# Minibinder design against an Acinetobacter Knr4/Smi1-like protein

The target is a Knr4/Smi1-like domain-containing protein from Acinetobacter.

Target sequence: MDVINKIKSKLQKQNVSLNTPATWQEILAFEYKYQVKLSPILRTYFLEFNGIANRDMDDNYFTFLSLADFQLFESISSYYDKDKHLYPNCFVFSDYLVWCWGYVVQLDQLGLDGVVYHVGGSSKRKIADSFTAFLQQYLIDSNELL

Starting minibinder: MTLKQQLKAALKAFDKAGYDGDKEKVIKYFEKAVELARQIGEENGTKDIEPFVELIRLALDKKLAAIANQ

Folding the sequences together gives this model.
């Protein structure tokens, strides 16, 4: 069972409502708009469960955002404005406890499994080598994500 | 333990206290989580932690109401 299916199962057991899965047409529109290619794991994430509904949190206070809410960190005016230039091509997919801190994933044109950064500290901080690694750490409730 | 680790631990204790029906611990760990959030906000230079505090306060009210209905 892949990491996406394990997360989906975990969230459903918590009675957390998930968003309607994204469509392939929405994925292609996103990639065209931003001139990027989503990694296979990110495509599966959006096509399988597409984040948590209503910007709610799971039992561990994480949000997971839908494709529609998956935005460039640079374009979000209300969070950490002074640090936005440090995170080019990074997209927000999650936060902890209503932006007590946040998580961004770096995208590219090749569809590589991008680096994840923690946002909400004094300096740029890599939190995981890939989105896959982030999800694996999330599954085990790892303090490495803090 | 870092402040973020302490906050995570406080929130887990808050949730367990709610599940256990322990009113005193629910209030204790609510207050601890708020204080830790303020310290984290100061460290991060975060403009406003009030949305976070309000979310935990709503969770507090829900837990206290559940305990009162036992």

All structures and changes in binding described here are computed predictions, and none has been measured.

## Helix 3 and the target-facing side of helix 1

E54P is predicted to be strongly beneficial and becomes the working design. Position 54, in the binder's helix 3, makes no lasting contact with the target as either glutamate or proline. The changes are elsewhere: binder Phe52 moves from target Leu97 to Tyr79, Leu7 gains target Tyr96, Thr46 gains target Tyr80, and Leu55 leaves target Met57. Proline restricts the backbone and can bend a helix, so it may act by reseating its neighbours.

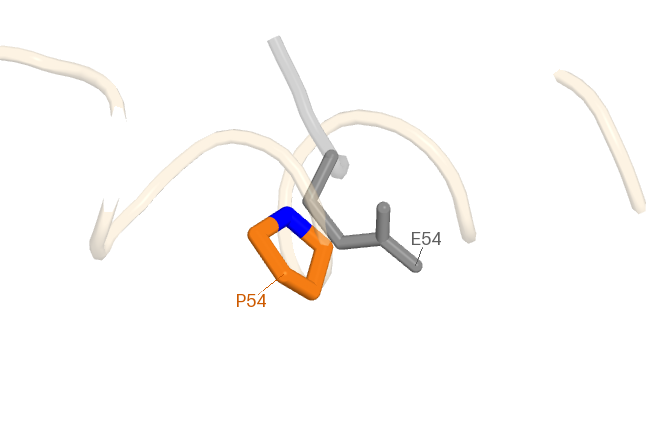
The E54P site has no target residue close enough to draw; close-ups show the old side chain in gray, the new one in orange and target residues in blue. These views use one predicted model apiece and draw its polar contacts as dashes; the description keeps to bonds found in a majority of the models.

K8H ranks about level with the working design and is not kept. Lys8, in helix 1, forms a salt bridge with target Asp141, hydrogen-bonds to that residue's backbone and to Asn143, and lies against Leu146. Histidine gives up the salt bridge and the Asn143 bond, but hydrogen-bonds to Asp141 and Tyr96 and rests against Tyr96 and Leu146. One set of polar contacts appears to stand in for the other.

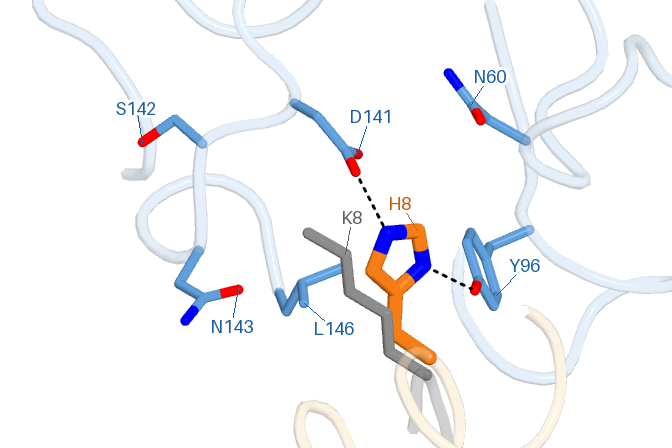
K8H is shown with target Asn60, Tyr96, Asp141, Ser142, Asn143 and Leu146.

L7V+L11V+A37L+K47R ranks far worse, and the binder adopts a different pose. In helix 1, Leu7 originally meets target Tyr96, Leu97 and Trp101, while Leu11 meets Tyr61, Tyr96 and Leu97. Both valines lose Tyr96, with Val7 reaching Tyr61 and Leu97, and Val11 reaching Leu97 and Val98. Position 37 in helix 2 loses its faint contact with target Cys100. Arg47, in the loop before helix 3, retains none of the lysine's contacts with target Tyr79, Trp99 and Cys100. Shortening both leucines plausibly underfills the hydrophobic patch, though the four edits cannot be separated.

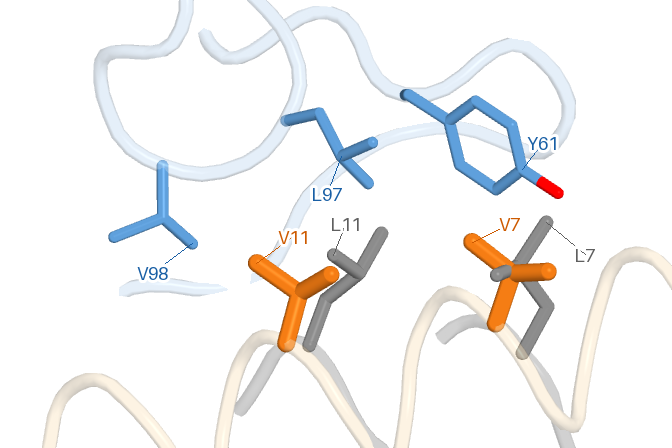
L7V and L11V are shown with target Tyr61, Leu97 and Val98, with the old binder laid onto the new pose.

A13K is predicted to be neutral and is left out. Neither alanine nor lysine at this helix 1 position engages the target, so the added charge has no evident partner there.

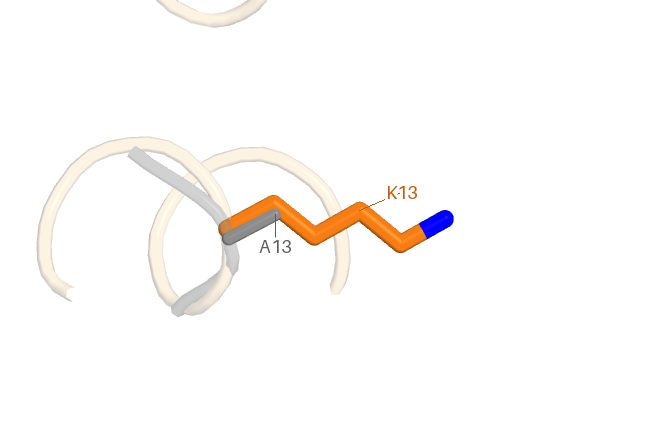
The A13K site is shown, with no target residue near enough to draw.

## The loop and the hydrophobic patch

F14L+N44Y+K47R+F52P is predicted to be strongly deleterious, and the pose shifts. Leu14 keeps the phenylalanine's contact with target Tyr61. At the end of helix 2, Asn44 lies against target Gly120 and Gly121 and hydrogen-bonds to the Gly120 backbone, whereas the larger tyrosine bonds to Arg125. Arg47 abandons the Trp99 backbone for a salt bridge with target Asp83 and a contact with Ser122. Pro52 retains target Tyr79 but loses Val98. The new polar contacts apparently fail to offset the lost ones, although no single edit can be blamed.

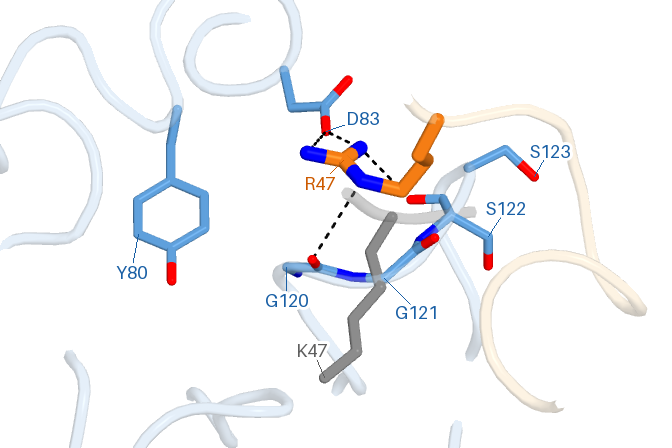
K47R is shown with target Tyr80, Asp83 and Gly120 through Ser123, with the old binder laid onto the new pose.

L11M+N44S+K47R+D48K makes no appreciable difference to the ranking and is not adopted. Met11 keeps target Tyr61 and Leu97 but loses Tyr96. Ser44 touches target Gly121 without the hydrogen bond to Gly120, and loop position 48 stays clear of the target. Here Arg47 preserves the bond to the target's Trp99 backbone and lies against Trp99 and Cys100. Arginine can therefore do much of the lysine's job, at least alongside these edits.

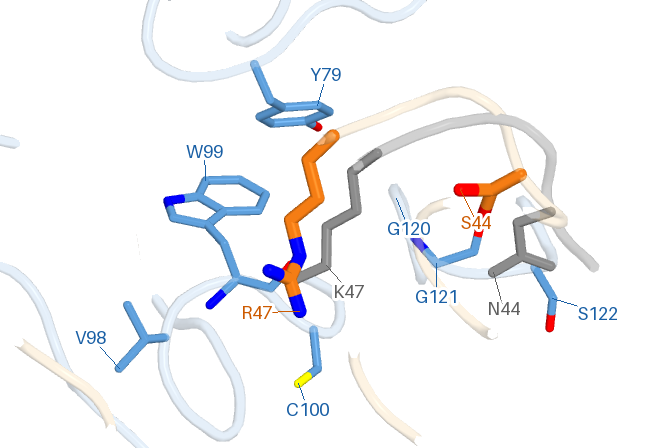
K47R and N44S are shown with target Tyr79, Val98, Trp99, Cys100, Gly120, Gly121 and Ser122.

With L7Y, the design ranks far worse. Leu7 sits among target Tyr96, Leu97 and Trp101, but the tyrosine variant cannot be placed reliably, so its contacts are unknown. A rigid ring with a polar tip may be too large for the space that leucine fills.

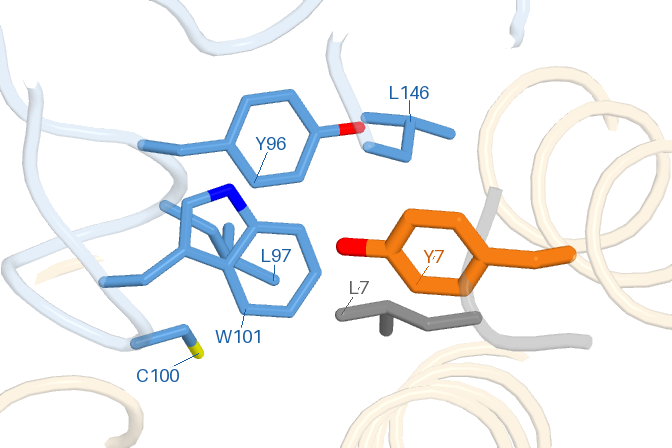
L7Y is shown with target Tyr96, Leu97, Cys100, Trp101 and Leu146.

L11A is predicted to be deleterious. Alanine still touches target Tyr61 but no longer reaches Tyr96 or Leu97. Binder Ala59 and Leu60 pick up target Met57 and Tyr61, yet this does not seem to replace the hydrophobic surface that Leu11 buries.

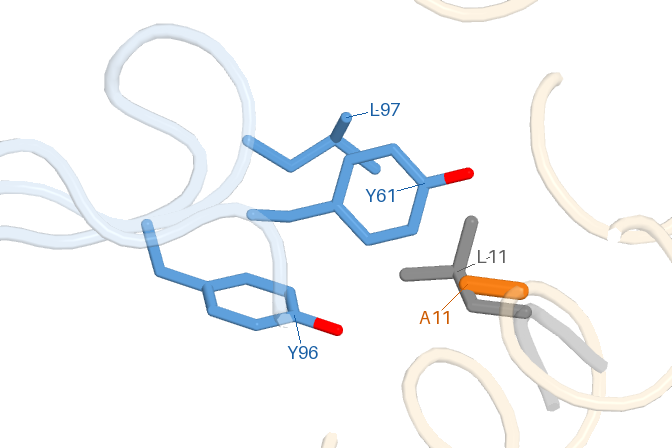
L11A is shown with target Tyr61, Tyr96 and Leu97.

## Helix 3 beside target Leu97

I56V ranks better and joins E54P in the working design. Ile56 contacts target Leu97 and Val98, while valine, one carbon smaller, keeps only Leu97. Meanwhile, binder Asn44 gains hydrogen bonds to the backbone of target Cys100 and Gly121, and Phe52 meets Cys100. Some contacts also disappear, including that of Leu7 with target Tyr96. The benefit may come from this resettling, since the contacts at position 56 alone do not explain it.

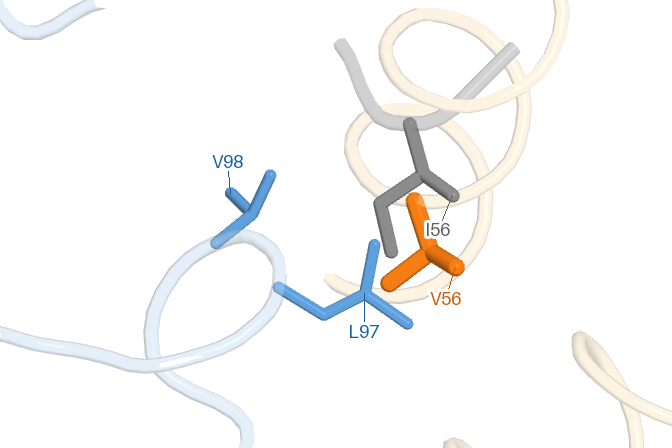
I56V is shown with target Leu97 and Val98.

V56W is predicted to be neutral, so valine stays. Tryptophan lies against target Leu97 and Val98 and hydrogen-bonds to their backbone. However, binder Leu11 loses Leu97, and Asn44 and Phe52 lose their contacts with target Cys100. The gains and losses may cancel, and side-chain size alone does not account for the results at this position.

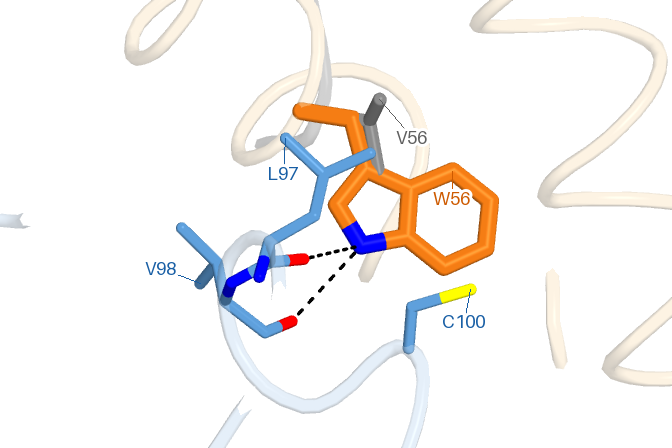
V56W is shown with target Leu97, Val98 and Cys100.

D61L leaves the ranking essentially unchanged and is dropped. Neither side chain at this helix 3 position holds a contact with the target, so the added hydrophobic surface seems to go unused.

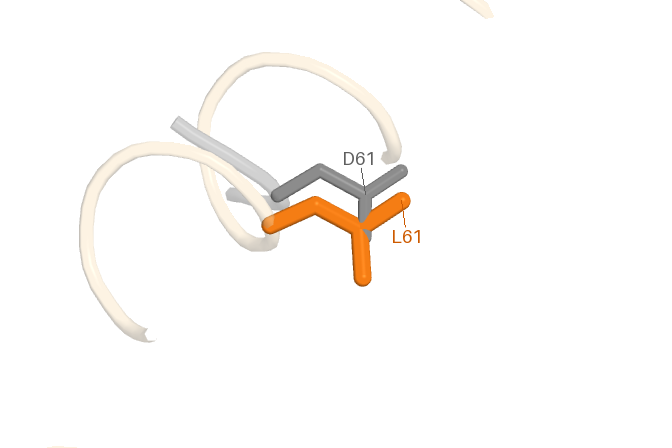
The D61L site is shown, with no target residue within drawing range.

## Polar edges and aromatic contacts

Q5H+K8L+L11G+F52M ranks far worse and yields no dependable model of the complex. In the working design, Gln5 touches target Leu146, Lys8 bonds to Asp141 and Asn143, Leu11 meets the aromatic patch, and Phe52 touches Cys100. Leucine cannot form the lysine's polar bonds, while glycine removes the side chain at position 11 and tends to destabilise helices. Either could contribute, but their shares are unknown.

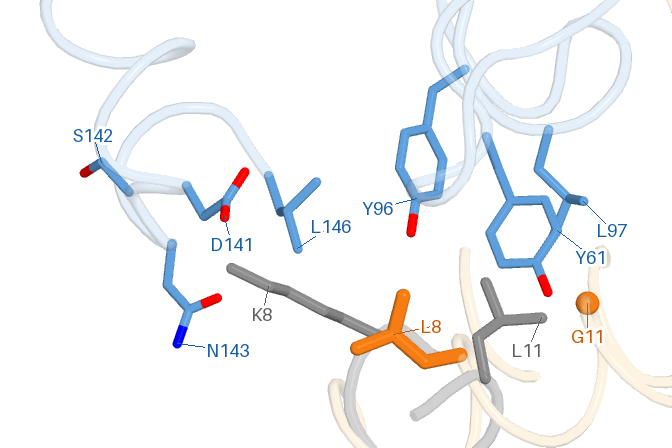
K8L and L11G are shown with target Tyr61, Tyr96, Leu97, Asp141, Ser142, Asn143 and Leu146.

K4N+D15N+F52Y+A66K is predicted to be beneficial, and all four edits enter the working design. In helix 1, Asn4 keeps the lysine's contacts with target Trp101 and Leu146 but loses His118. It also removes a positive charge that lay near target Arg125 in the starting design. Asn15 retains the aspartate's hydrogen bond to target Tyr61 and adds one to the backbone of Asp59, an acidic residue that a neutral amide may approach more easily.

In helix 3, Tyr52 hydrogen-bonds to the backbone of target Leu97 and Cys100 and lies against Trp99 as well as Cys100. Lys66 reaches the target where alanine did not, forming a salt bridge with Asp59 and a hydrogen bond to the Gln14 backbone. Each change is chemically plausible, but the credit belongs to the group.

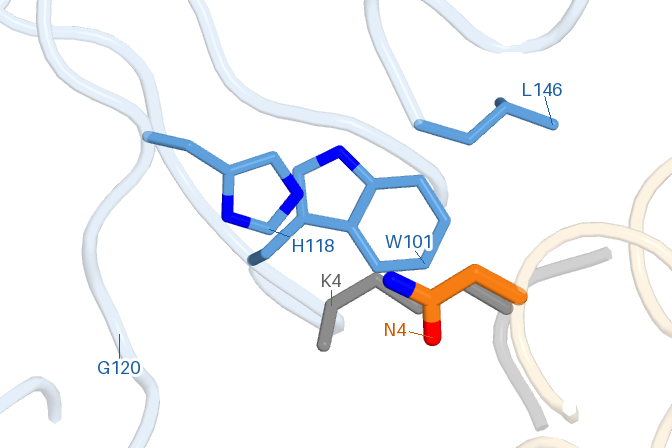
K4N is shown with target Trp101, His118, Gly120 and Leu146.

L11N is predicted to be strongly deleterious. Leu11 now rests against target Tyr61 and Tyr96, and with asparagine the binder has no trustworthy placement. The two side chains are similar in size, which suggests that a polar amide is poorly suited to this hydrophobic site.

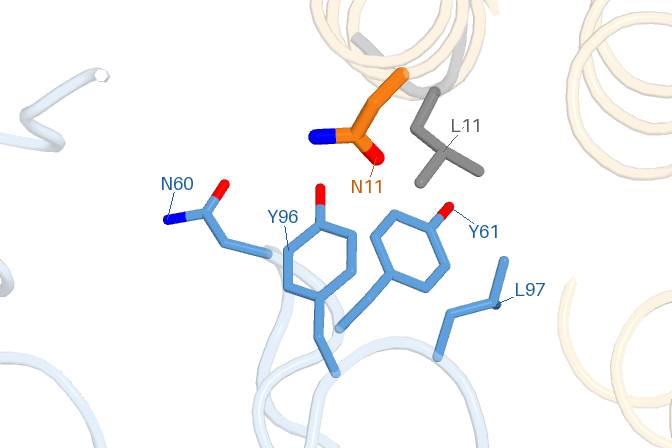
L11N is shown with target Asn60, Tyr61, Tyr96 and Leu97, with the variant laid onto the earlier design's pose.

K8L+E43T+K47P+D48R ranks far below the working design. Leu8 keeps target Leu146 but loses the bonds to Asp141 and Asn143. Pro47 keeps target Tyr79 but cannot reproduce the lysine's hydrogen bonds to the Trp99 and Cys100 backbone. Position 43 stays off the target, and position 48 loses a marginal contact with Tyr79. Binder Lys12 also loses its salt bridge to Asp141, and Tyr52 its backbone bonds. Removing polar anchors in both regions is a likely cause, though no edit is isolated.

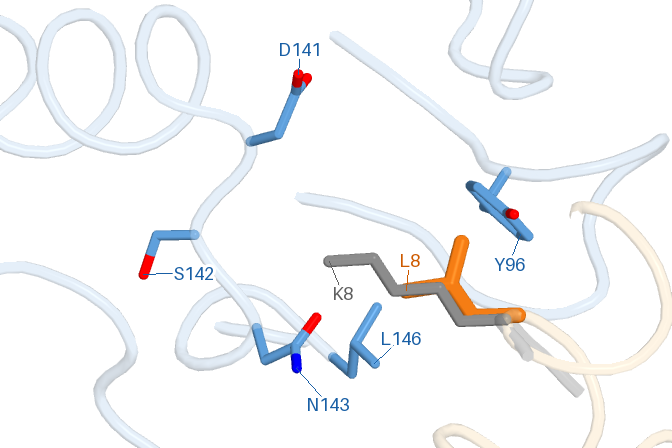
K8L is shown with target Tyr96, Asp141, Ser142, Asn143 and Leu146.

## Around target Tyr61

On its own, L11M ranks worse. Methionine keeps target Tyr61 and trades Tyr96 for Leu97, while binder Lys47 loses target Tyr79 and its bond to the Trp99 backbone. The flexible, unbranched side chain may fit less snugly than leucine. The earlier neutral design containing Met11 had a different background and three accompanying edits, which could have masked a cost.

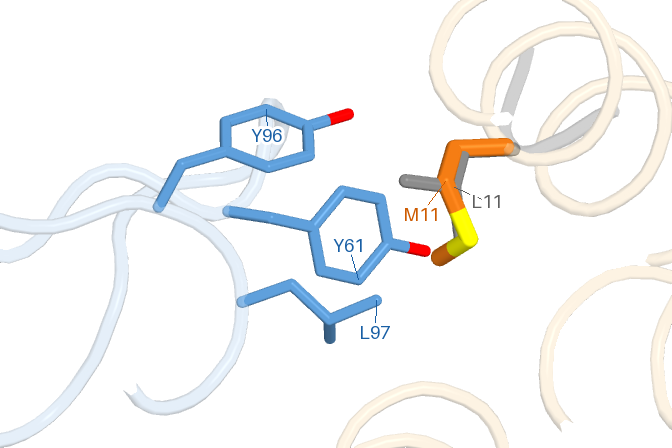
L11M is shown with target Tyr61, Tyr96 and Leu97.

L60V is predicted to be deleterious. Leu60, in helix 3, lies against target Tyr61, whereas valine loses that ring and only grazes Leu97. Binder Lys47 again loses the bond to Trp99, and Leu55 loses target Val98. Valine appears too short to cover Tyr61 from this position.

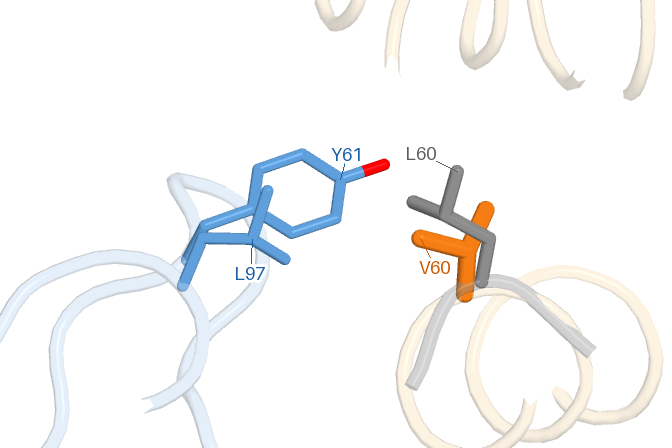
L60V is shown with target Tyr61 and Leu97.

L11F ranks far worse. Phenylalanine contacts target Tyr61 and Leu97 but not Tyr96. Binder Asn15 no longer rests against Tyr61, Asn44 leaves target Gly121, and Lys47 loses the Trp99 bond. The larger ring may push neighbouring contacts out of place, suggesting that this site needs the right shape as well as hydrophobicity.

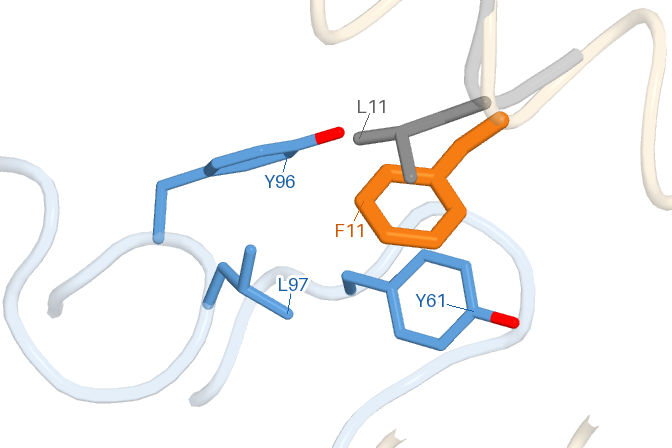
L11F is shown with target Tyr61, Tyr96 and Leu97.

## The resulting interface

The best design overall carries K4N+D15N+F52Y+E54P+I56V+A66K. It ranks far better than the starting design, and its interface is predicted with confidence.

Final sequence: MTLNQQLKAALKAFNKAGYDGDKEKVIKYFEKAVELARQIGEENGTKDIEPYVPLVRLALDKKLAKIANQ

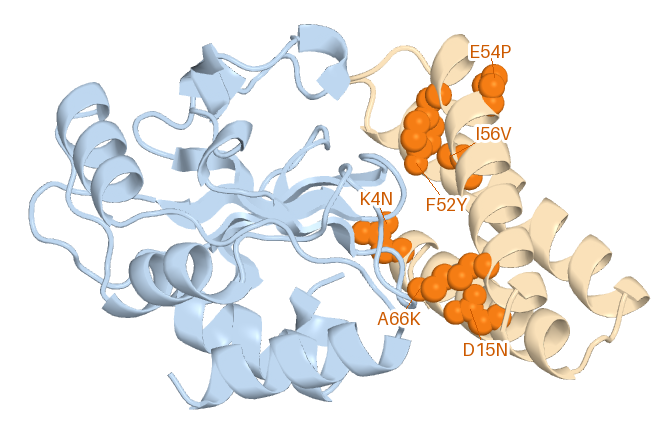
The whole final complex is shown with the target in pale blue, the binder in pale orange and the side chains that differ from the start as orange spheres.

The predictions favor leucine at binder positions 7, 11 and 60, covering the target's hydrophobic patch of Tyr61, Tyr96, Leu97 and Trp101. Position 11 is especially selective: smaller, polar, unbranched and aromatic replacements each rank worse when tried alone.

Around that patch, they favor polar side chains with specific partners. Position 8 suits lysine or histidine near target Asp141, and position 47 suits lysine, or in one setting arginine, reaching the Trp99 backbone. Asn4, Asn15, Tyr52 and Lys66 are favored as a set, with Tyr52 bonding to the backbone of target Leu97 and Cys100, and Asn15 and Lys66 engaging Asp59. In helix 3, Pro54 is favored without touching the target, and valine or tryptophan serves at position 56.

The predictions argue against tyrosine at 7, valine at 60, any tested single replacement of Leu11, and combinations that strip the polar bonds from positions 8 and 47. The edits tried at positions 13 and 61, which do not reach the target, offer no predicted gain.